# Side-chain edits in an antibody Fv modelled against a DUF4351 protein

The starting design is an antibody Fv, made of a heavy (VH) and a light (VL) variable domain, set against a DUF4351 domain-containing protein from Neisseriaceae. The target sequence may represent only one domain of that protein. All structures and changes in binding described here come from computational prediction, and none is a laboratory measurement.

Target: MNSAEGQEALESMVGQMLAAKLKQLGAPEEVVNRTVSSLSFDDIRKCLSLTEADLKKAFAKILLA

Starting design: VH: EVQLQESGPGLVQPSQSLSITCTVSGFSDSLYNVHWVRQSPGKGLEWLGVIKILDILYYNAAFISRLSISKDNSKSQVFFKMNSLQTNDTAIYFCVRKEINRDYHPYWGQGTLVTVSA VL: DVLMTQTPLSLPVSLGDQASISCRSSQTLLNSKGKILLEWYLQKPGQSPKLLIYKASNRFSGVPDRFSGSGSGTDFTLKISRVEAADLGVYYCFQDYSPSSTFGGGTKLEIK

Structure prediction before any mutation:
């Protein structure tokens, strides 16, 4: 119960961290929000462990589409 | 109209590698995941892996040592490679596109039969 | 990986019967956003699987209301109120929650 609430708060915080990084890369807020909202906690952790260059490459594919 | 088409080799000899291309047409939205699923007579549907947006990859633990998935968005293609095939890898292989903006509604290809035989 | 246990393996019925198929996951499928990431598929011979139910209880477009899904957390049920010939085939549950996805072992709905 309480650990589930703590986990939800952590997931929200790391999601906001990734959203901030994607916005910094120049993506429109709507695209950033849809992208991040589609990701699981594990997905977000993988993205946050990438270099900024690798994240930029992976995200650029979404912007170009 | 959304269409998915798997293109594979049909027949593969034991110990060789399998490559399948999933070509997607008719989609306008770039937010999707592509799963790979196979079906063999003895095991039903078996999930193999997924490539998600941002090139995030997950694999079924039983296959992670010999499976790789990649994509080329410029050609709307997703690639599936599996090494070291054996006869029990004989199956119909599917690609499955899930549209994130439509509650992950799945679009299944028709499947491609891969037979592993000496 | 999440284990999906589906029962029964075979479910013989007469047309018009009610049918019930069970799926149990080794861990919760309820995510932090309150969504239950469980789906039900029907596969008829020679066809690709068709989605029946998503998010445990939502019927996919075109699926008759005689199909219903229910369940929470780890225990899920697909119910068919009056089986028709078009409903025969193999049913699979599918979880799409954890870092990996898993199908259940399948349930063959067949005529007695």
């Amino acid at each position: 119960m309480n650990s589930a609430e703590g986990q939800e708060a952590l997931e929200s915080m790391v999601g906001q961290m990734l959203a901030a990084k994607l916005k910094q890369l120049g993506a429109p807020e709507e695209v950033v929000n849809r992208t991040v909202s589609s990701l699981s906690f594990d997905d977000i952790r993988k993205c946050l462990s990438l270099t900024e260059a690798d994240l930029k490459k992976a995200f650029a594919k979404i912007l170009l589409a | 109209e959304v269409q998915l088409q798997e293109s594979g080799p049909g027949l593969v000899q034991p110990s060789q590698s399998l490559s399948i291309t999933c070509t997607v047409s008719g989609f306008s939205d770039s937010l999707y995941n592509v799963h790979w699923v196979r079906q063999s007579p003895g095991k039903g549907l078996e999930w193999l892996g997924v490539i998600k947006i941002l090139d995030i990859l997950y694999y079924n633990a039983a296959f992670i040592s010999r499976l790789s998935i990649s994509k080329d968005n410029s050609k709307s293609q997703v690639f599936f490679k599996m090494n070291s095939l054996q006869t029990n890898d004989t199956a119909i292989y599917f690609c499955v596109r899930k549209e994130i903006n439509r509650d992950y509604h799945p679009y299944w290809g028709q499947g491609t039969l891969v037979t592993v035989s000496a | 990986d999440v284990l999906m246990t589906q029962t029964p393996l075979s479910l013989p019925v007469s047309l018009g019967d009610q049918a019930s198929i069970s799926c149990r996951s080794s861990q919760t499928l309820l995510n932090s956003k309150g969504k239950i990431l469980l789906e039900w598929y029907l596969q008829k011979p020679g066809q690709s699987p068709k989605l029946l139910i998503y998010k445990a209880s939502n019927r996919f477009s075109g699926v008759p209301d005689r199909f219903s899904g229910s369940g929470s957390g780890t225990d899920f049920t697909l119910k068919i109120s009056r089986v028709e010939a078009a409903d025969l085939g193999v049913y699979y549950c599918f979880q799409d929650y954890s870092p990996s996805s898993t199908f259940g072992g399948g349930t063959k709905l067949e005529i007695k």

Residues are numbered sequentially along each chain, not by an antibody numbering scheme. Binder residues carry the prefix VH or VL, and unprefixed residues belong to the target.

The Fv meets a mostly helical surface, chiefly through CDR-H2. VH L54 lies among T35, C47, A58, F59 and I62, flanked by VH I53 and VH I56. VH K52 and VH D55 form salt bridges with D43 and K61, respectively, while VH Y58 hydrogen-bonds to D43 and the VH L57 backbone to K46. CDR-H1 reaches R34, I62 and A65, CDR-H3 meets S38, and VL touches E11, S37 and D42.

Each mutant is made from, and compared with, the best design so far, called the template.

## 1. VH I56R

VH I56R is predicted to impair binding severely. In the template, this CDR-H2 isoleucine rests against D43 and C47. The mutant cannot be placed reliably on the target, so its contacts are unknown. Although arginine could in principle pair with D43, a long, charged side chain probably fits poorly beside C47 and the positive K46.

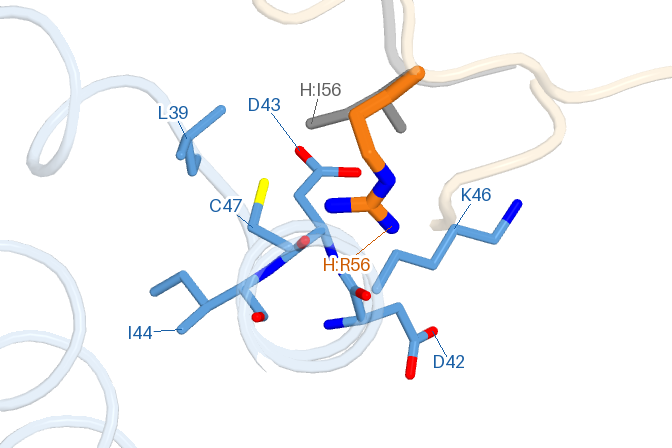
VH I56R overlaid on the template's pose near D43, K46 and C47, with the old side chain in gray, the new one in orange and target residues in blue. Each close-up shows one of several predicted models, with close polar atoms joined by dashes; the description keeps to bonds found in a majority of the models.

## 2. VH K52R

With VH K52R, the modelled interaction gets weaker. The CDR-H2 lysine lies against D43 and forms a salt bridge with it. Arginine keeps the charge, yet no dependable binding geometry emerges. This suggests that the site also selects for shape, and that the broad guanidinium group cannot simply replace lysine's compact amine.

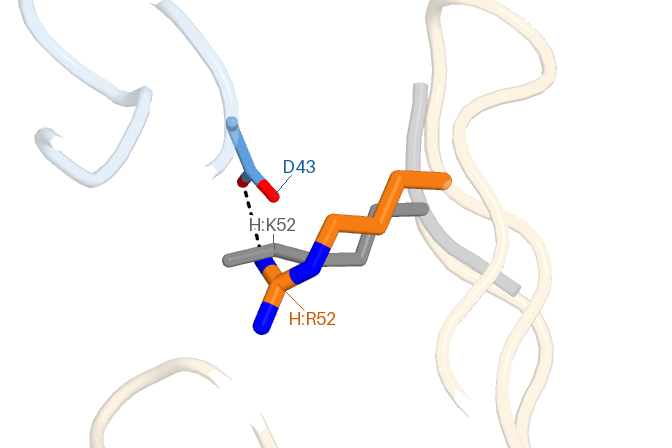
VH K52R beside target D43.

## 3. VH L54A/Y58W

The VH L54A/Y58W mutant ranks lower, and its placement is uncertain. Alanine is too short to fill the largely nonpolar pocket that leucine occupies between C47, F59 and I62. Tryptophan lacks the hydroxyl of VH Y58, a residue that hydrogen-bonds to both the side chain and the backbone of D43. Either CDR-H2 change could account for the loss.

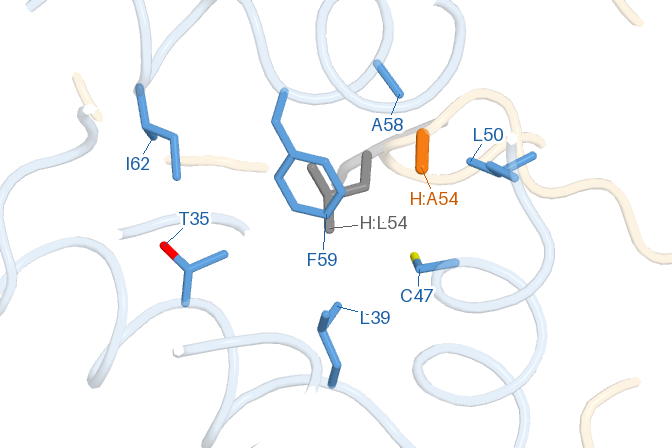
VH L54A among T35, C47, A58, F59 and I62.

## 4. VH I53M/L54I

By the model, VH I53M/L54I is less likely to bind, and no trustworthy pose is found. Both edits preserve hydrophobicity but alter shape. Methionine puts a flexible chain where VH I53 touches T35 and L39, and isoleucine moves the branch of VH L54 closer to the backbone. The packing here may need a close steric match, although the edits cannot be judged separately.

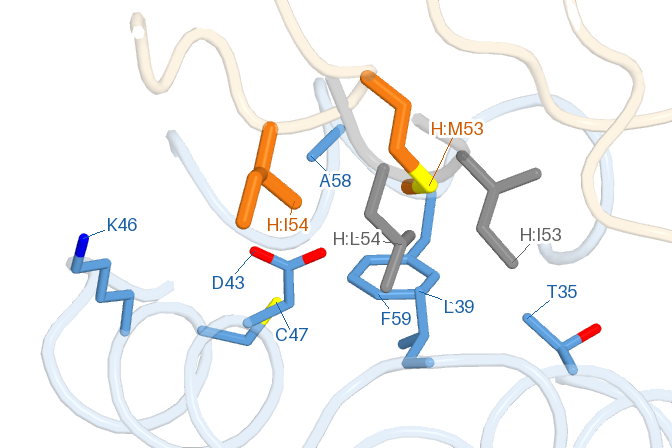
VH I53M/L54I with nearby T35, L39, C47, A58 and F59.

## 5. VH K52H

VH K52H makes the modelled interface deteriorate sharply, leaving the position of the Fv unresolved. Histidine is shorter than lysine and mostly uncharged at neutral pH, so it is unlikely to maintain the salt bridge to D43. Together with the arginine mutant, this points to a need for both the charge and the slender reach of lysine.

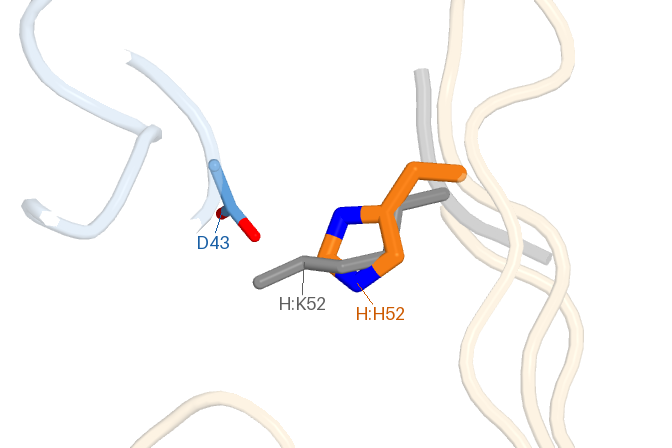
VH K52H overlaid on the template's pose beside D43.

## 6. VH I56V with VL P99W

Combining VH I56V with VL P99W ranks far lower and gives no reliable complex. Valine trims a carbon from the side chain that meets D43 and C47. In CDR-L3, tryptophan puts a large ring where a small proline rests on D42. Looser packing at the first site and crowding at the second are both plausible causes.

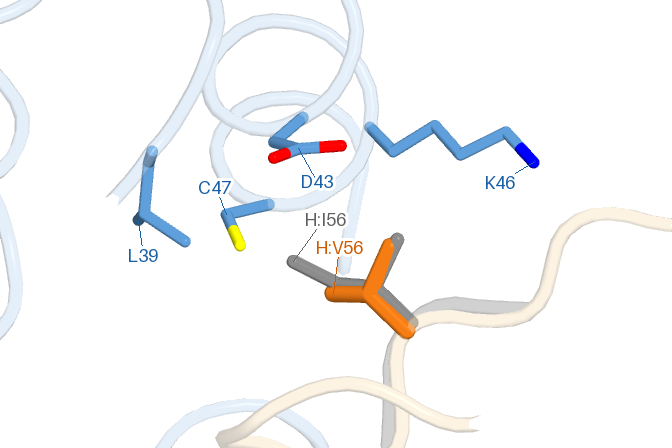
VH I56V overlaid on the template's pose near L39, D43, K46 and C47.

## 7. VL A56V/P99T

VL A56V/P99T leaves predicted binding essentially unchanged. VL position 56, in CDR-L2, has no consistent target contact with either side chain, and VL T99 lies on D42 as the proline does. The neighboring VL S98 gains hydrogen bonds to S40 and D42, while VH Y58 loses its packing on D43 and VL S32 its hydrogen bond to E11. These shifts may offset one another, and the edits are not kept.

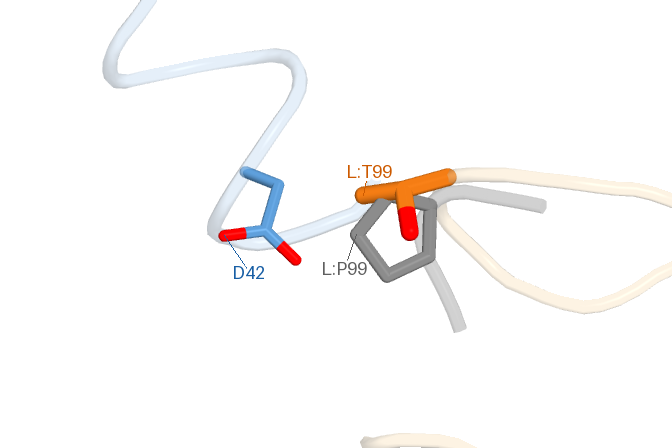
VL P99T beside target D42.

## 8. VH S30K

The VH S30K mutant ranks about level with the template. In CDR-H1, lysine touches the target's terminal A65 just as serine does, and its charge finds no salt-bridge partner. Elsewhere, VL S98 gains a hydrogen bond to S40 and VL P99 loses contact with D42. This peripheral position appears to tolerate a longer side chain without profiting from it, and the starting design remains the template.

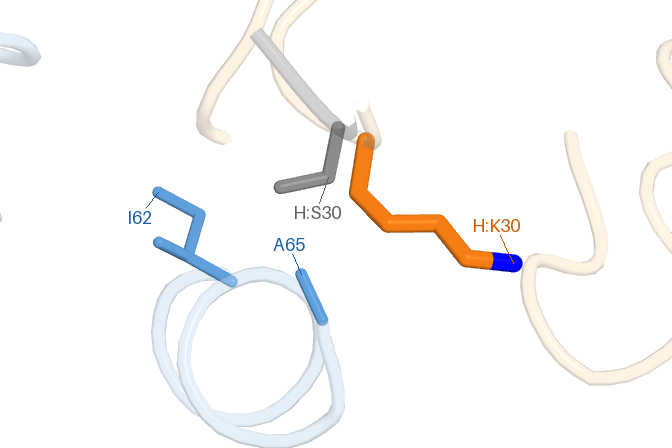
VH S30K near I62 and A65.

## 9. VH I53L/L54W

The modelled interaction gets much weaker with VH I53L/L54W, which has no well-defined pose. Leucine rearranges the branching next to T35 and L39, and tryptophan may overfill the pocket lined by C47, F59 and I62. Smaller, isomeric and larger replacements of VH L54 have all lost ground. That is consistent with a leucine-sized pocket, but each came with another edit.

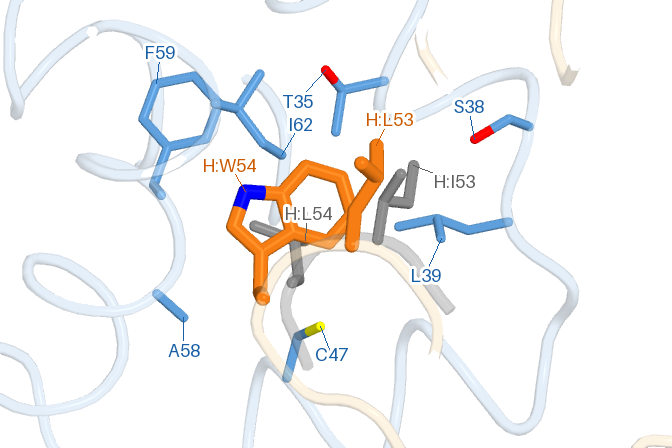
VH I53L/L54W overlaid on the template's pose among T35, L39, C47, F59 and I62.

## 10. VL K33L

VL K33L is predicted to impair binding greatly. The CDR-L1 lysine hydrogen-bonds to the backbone of S37, whereas the leucine mutant cannot be positioned with confidence. A leucine side chain has no hydrogen-bond donor, so a lost polar anchor is a possible explanation, though that contact alone hardly accounts for so large a drop.

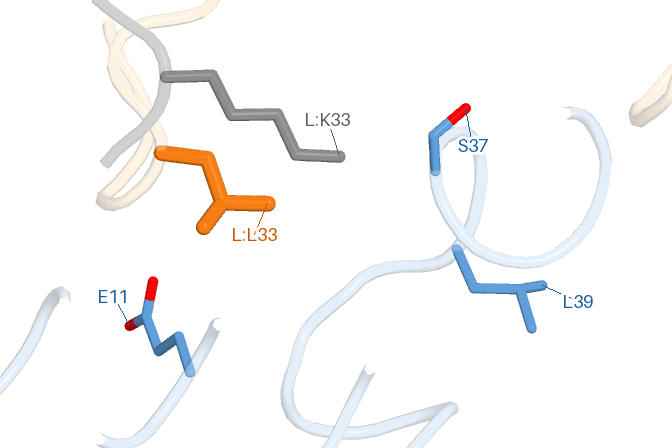
VL K33L with target E11, S37 and L39.

## 11. VH I56Y/I100N

The model finds VH I56Y/I100N much less likely to bind, and its contacts cannot be assigned. Tyrosine adds an aromatic ring beside D43 and C47, while asparagine replaces the branched CDR-H3 side chain that leans on S38. Neither effect is isolated. Still, the poor results with arginine, valine and tyrosine at VH position 56 all fit a site shaped for isoleucine.

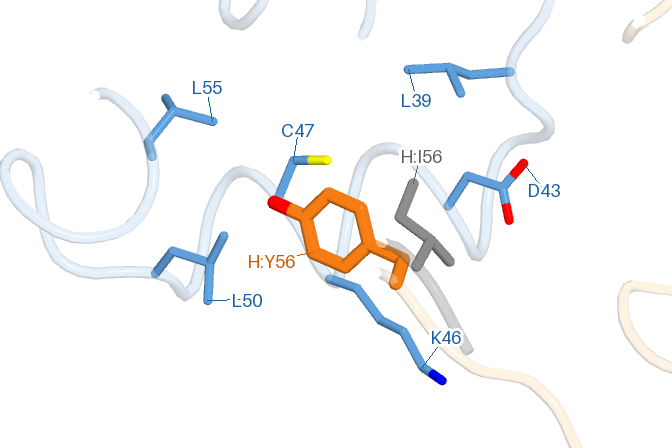
VH I56Y overlaid on the template's pose near L39, D43, K46 and C47.

## 12. VH L31Y

VH L31Y is predicted to improve binding. Like leucine, the CDR-H1 tyrosine lies against R34 and I62, but it also packs against T35 and hydrogen-bonds to it. A ring with a polar tip seems well suited to this mixed surface. The gain comes despite the loss of packing between VH S30 and A65, VH I53 and T35, and VH Y58 and D43. This mutant becomes the template.

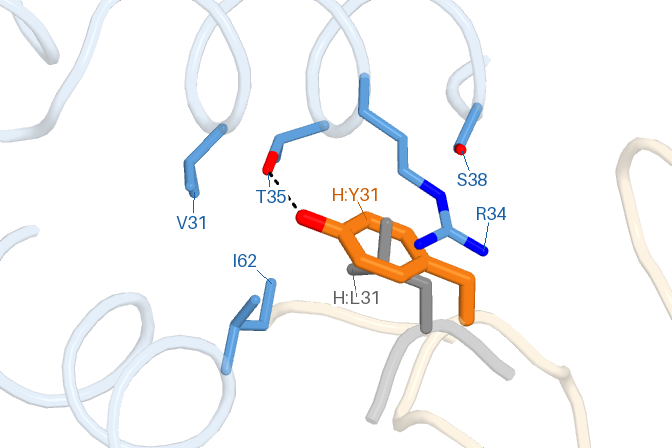
VH L31Y among V31, R34, T35, S38 and I62.

## 13. VH I100T with VL S32T

The modelled interaction gets stronger when VH I100T is paired with VL S32T. VH T100 stays against S38 and now hydrogen-bonds to it, apparently because threonine retains isoleucine's branching while supplying a hydroxyl. In CDR-L1, VL T32 preserves serine's hydrogen bond to E11 and, with an extra methyl group, also packs against Q7 and E11. Their separate contributions are unknown, and both are carried forward.

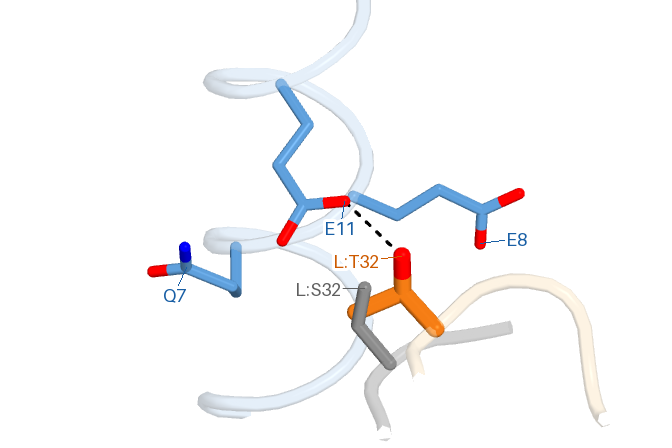
VL S32T beside Q7, E8 and E11.

## 14. VH D55W/T100R

VH D55W/T100R ranks far below the template. Tryptophan still lies against K61 but cannot form the aspartate's salt bridge. Arginine gives up both the hydrogen bond and the packing with S38, and only grazes S40. Each edit trades a matched polar contact for bulk, so either or both may be responsible.

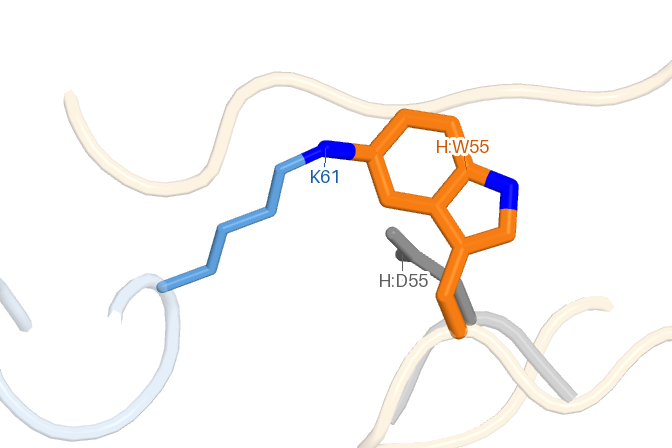
VH D55W beside target K61.

## 15. VH S30P with VL P99T

With VH S30P and VL P99T, the modelled interface improves. The template's VH S30 only brushes K61, I62 and A65, whereas proline settles against I62 and A65, a nonpolar pair that plausibly suits its ring. VL T99 retains the contact with D42, and VL S98 gains a hydrogen bond to that residue, as in mutant 7. The neutral result there hints that proline matters more, but the background and partner edit differ. Both edits enter the template.

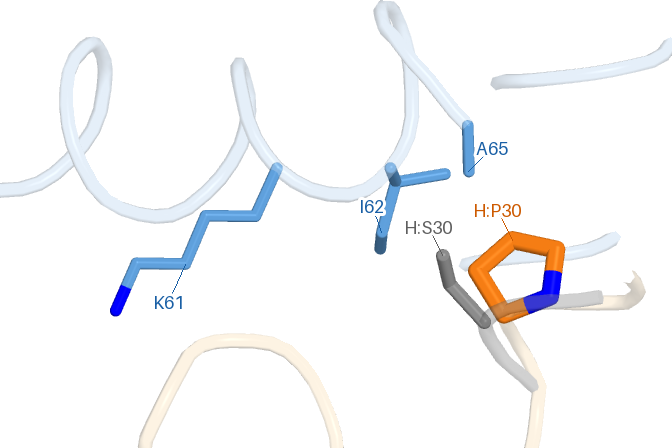
VH S30P near K61, I62 and A65.

## 16. VH Y31D/I53W

VH Y31D/I53W causes a large fall in predicted binding, with no credible pose. In the template, VH Y31 spans R34, T35 and I62 and hydrogen-bonds to T35 and the V31 backbone. Aspartate complements the charge of R34 but lacks that ring and reach. Tryptophan may also crowd the space between L39 and I62 that VH I53 now fills, so the cause remains ambiguous.

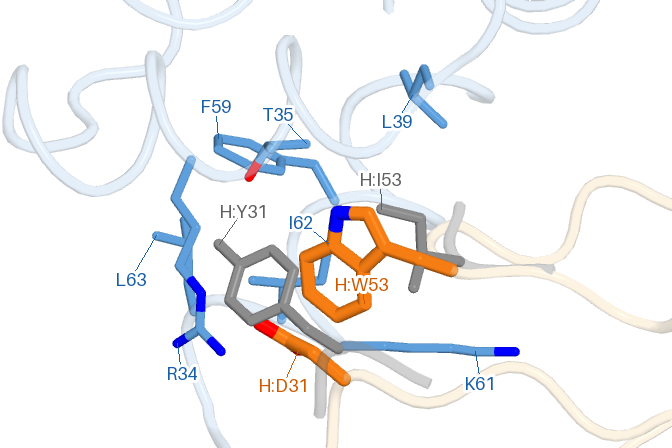
VH Y31D/I53W overlaid on the template's pose near R34, T35, L39 and I62.

## Final design

The best design is mutant 15, which carries VH S30P/L31Y/I100T and VL S32T/P99T. It ranks far higher than the starting design, although its predicted interface is only moderately confident.

Final design: VH: EVQLQESGPGLVQPSQSLSITCTVSGFSDPYYNVHWVRQSPGKGLEWLGVIKILDILYYNAAFISRLSISKDNSKSQVFFKMNSLQTNDTAIYFCVRKETNRDYHPYWGQGTLVTVSA VL: DVLMTQTPLSLPVSLGDQASISCRSSQTLLNTKGKILLEWYLQKPGQSPKLLIYKASNRFSGVPDRFSGSGSGTDFTLKISRVEAADLGVYYCFQDYSTSSTFGGGTKLEIK

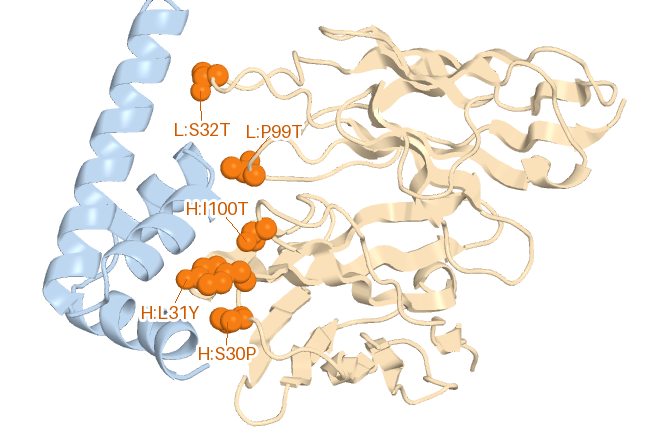
The final complex, with the target in pale blue, the binder in pale orange and side chains that differ from the start as orange spheres.

## What the predictions favor

The predictions favor keeping the CDR-H2 core intact. It supplies closely fitted aliphatic side chains: VH L54 in the pocket around C47, F59 and I62, VH I53 against L39 and I62, and VH I56 against D43 and C47. Around them, VH K52 and VH Y58 engage D43, and VH D55 pairs with K61. The evidence is most direct for VH positions 52 and 56, which were edited alone.

The favorable edits lie around this core. Tyrosine at VH position 31, the only gain traced to a single edit, offers a ring and a hydroxyl to the surface formed by R34, T35 and I62. Paired edits support proline at VH position 30 against I62 and A65, and threonines at VH position 100 against S38 and VL position 32 against Q7 and E11. Threonine at VL position 99 is at least tolerated beside D42.

The predictions argue against reshaping the core, even conservatively, and against putting bulky residues in place of matched polar contacts. They also disfavor replacing VL K33 with leucine, although its bond to S37 is not a steady feature of the final model. Overall, this target appears to want a precisely fitted nonpolar core, complementary charges at D43 and K61, and surrounding side chains that combine packing with hydrogen bonding.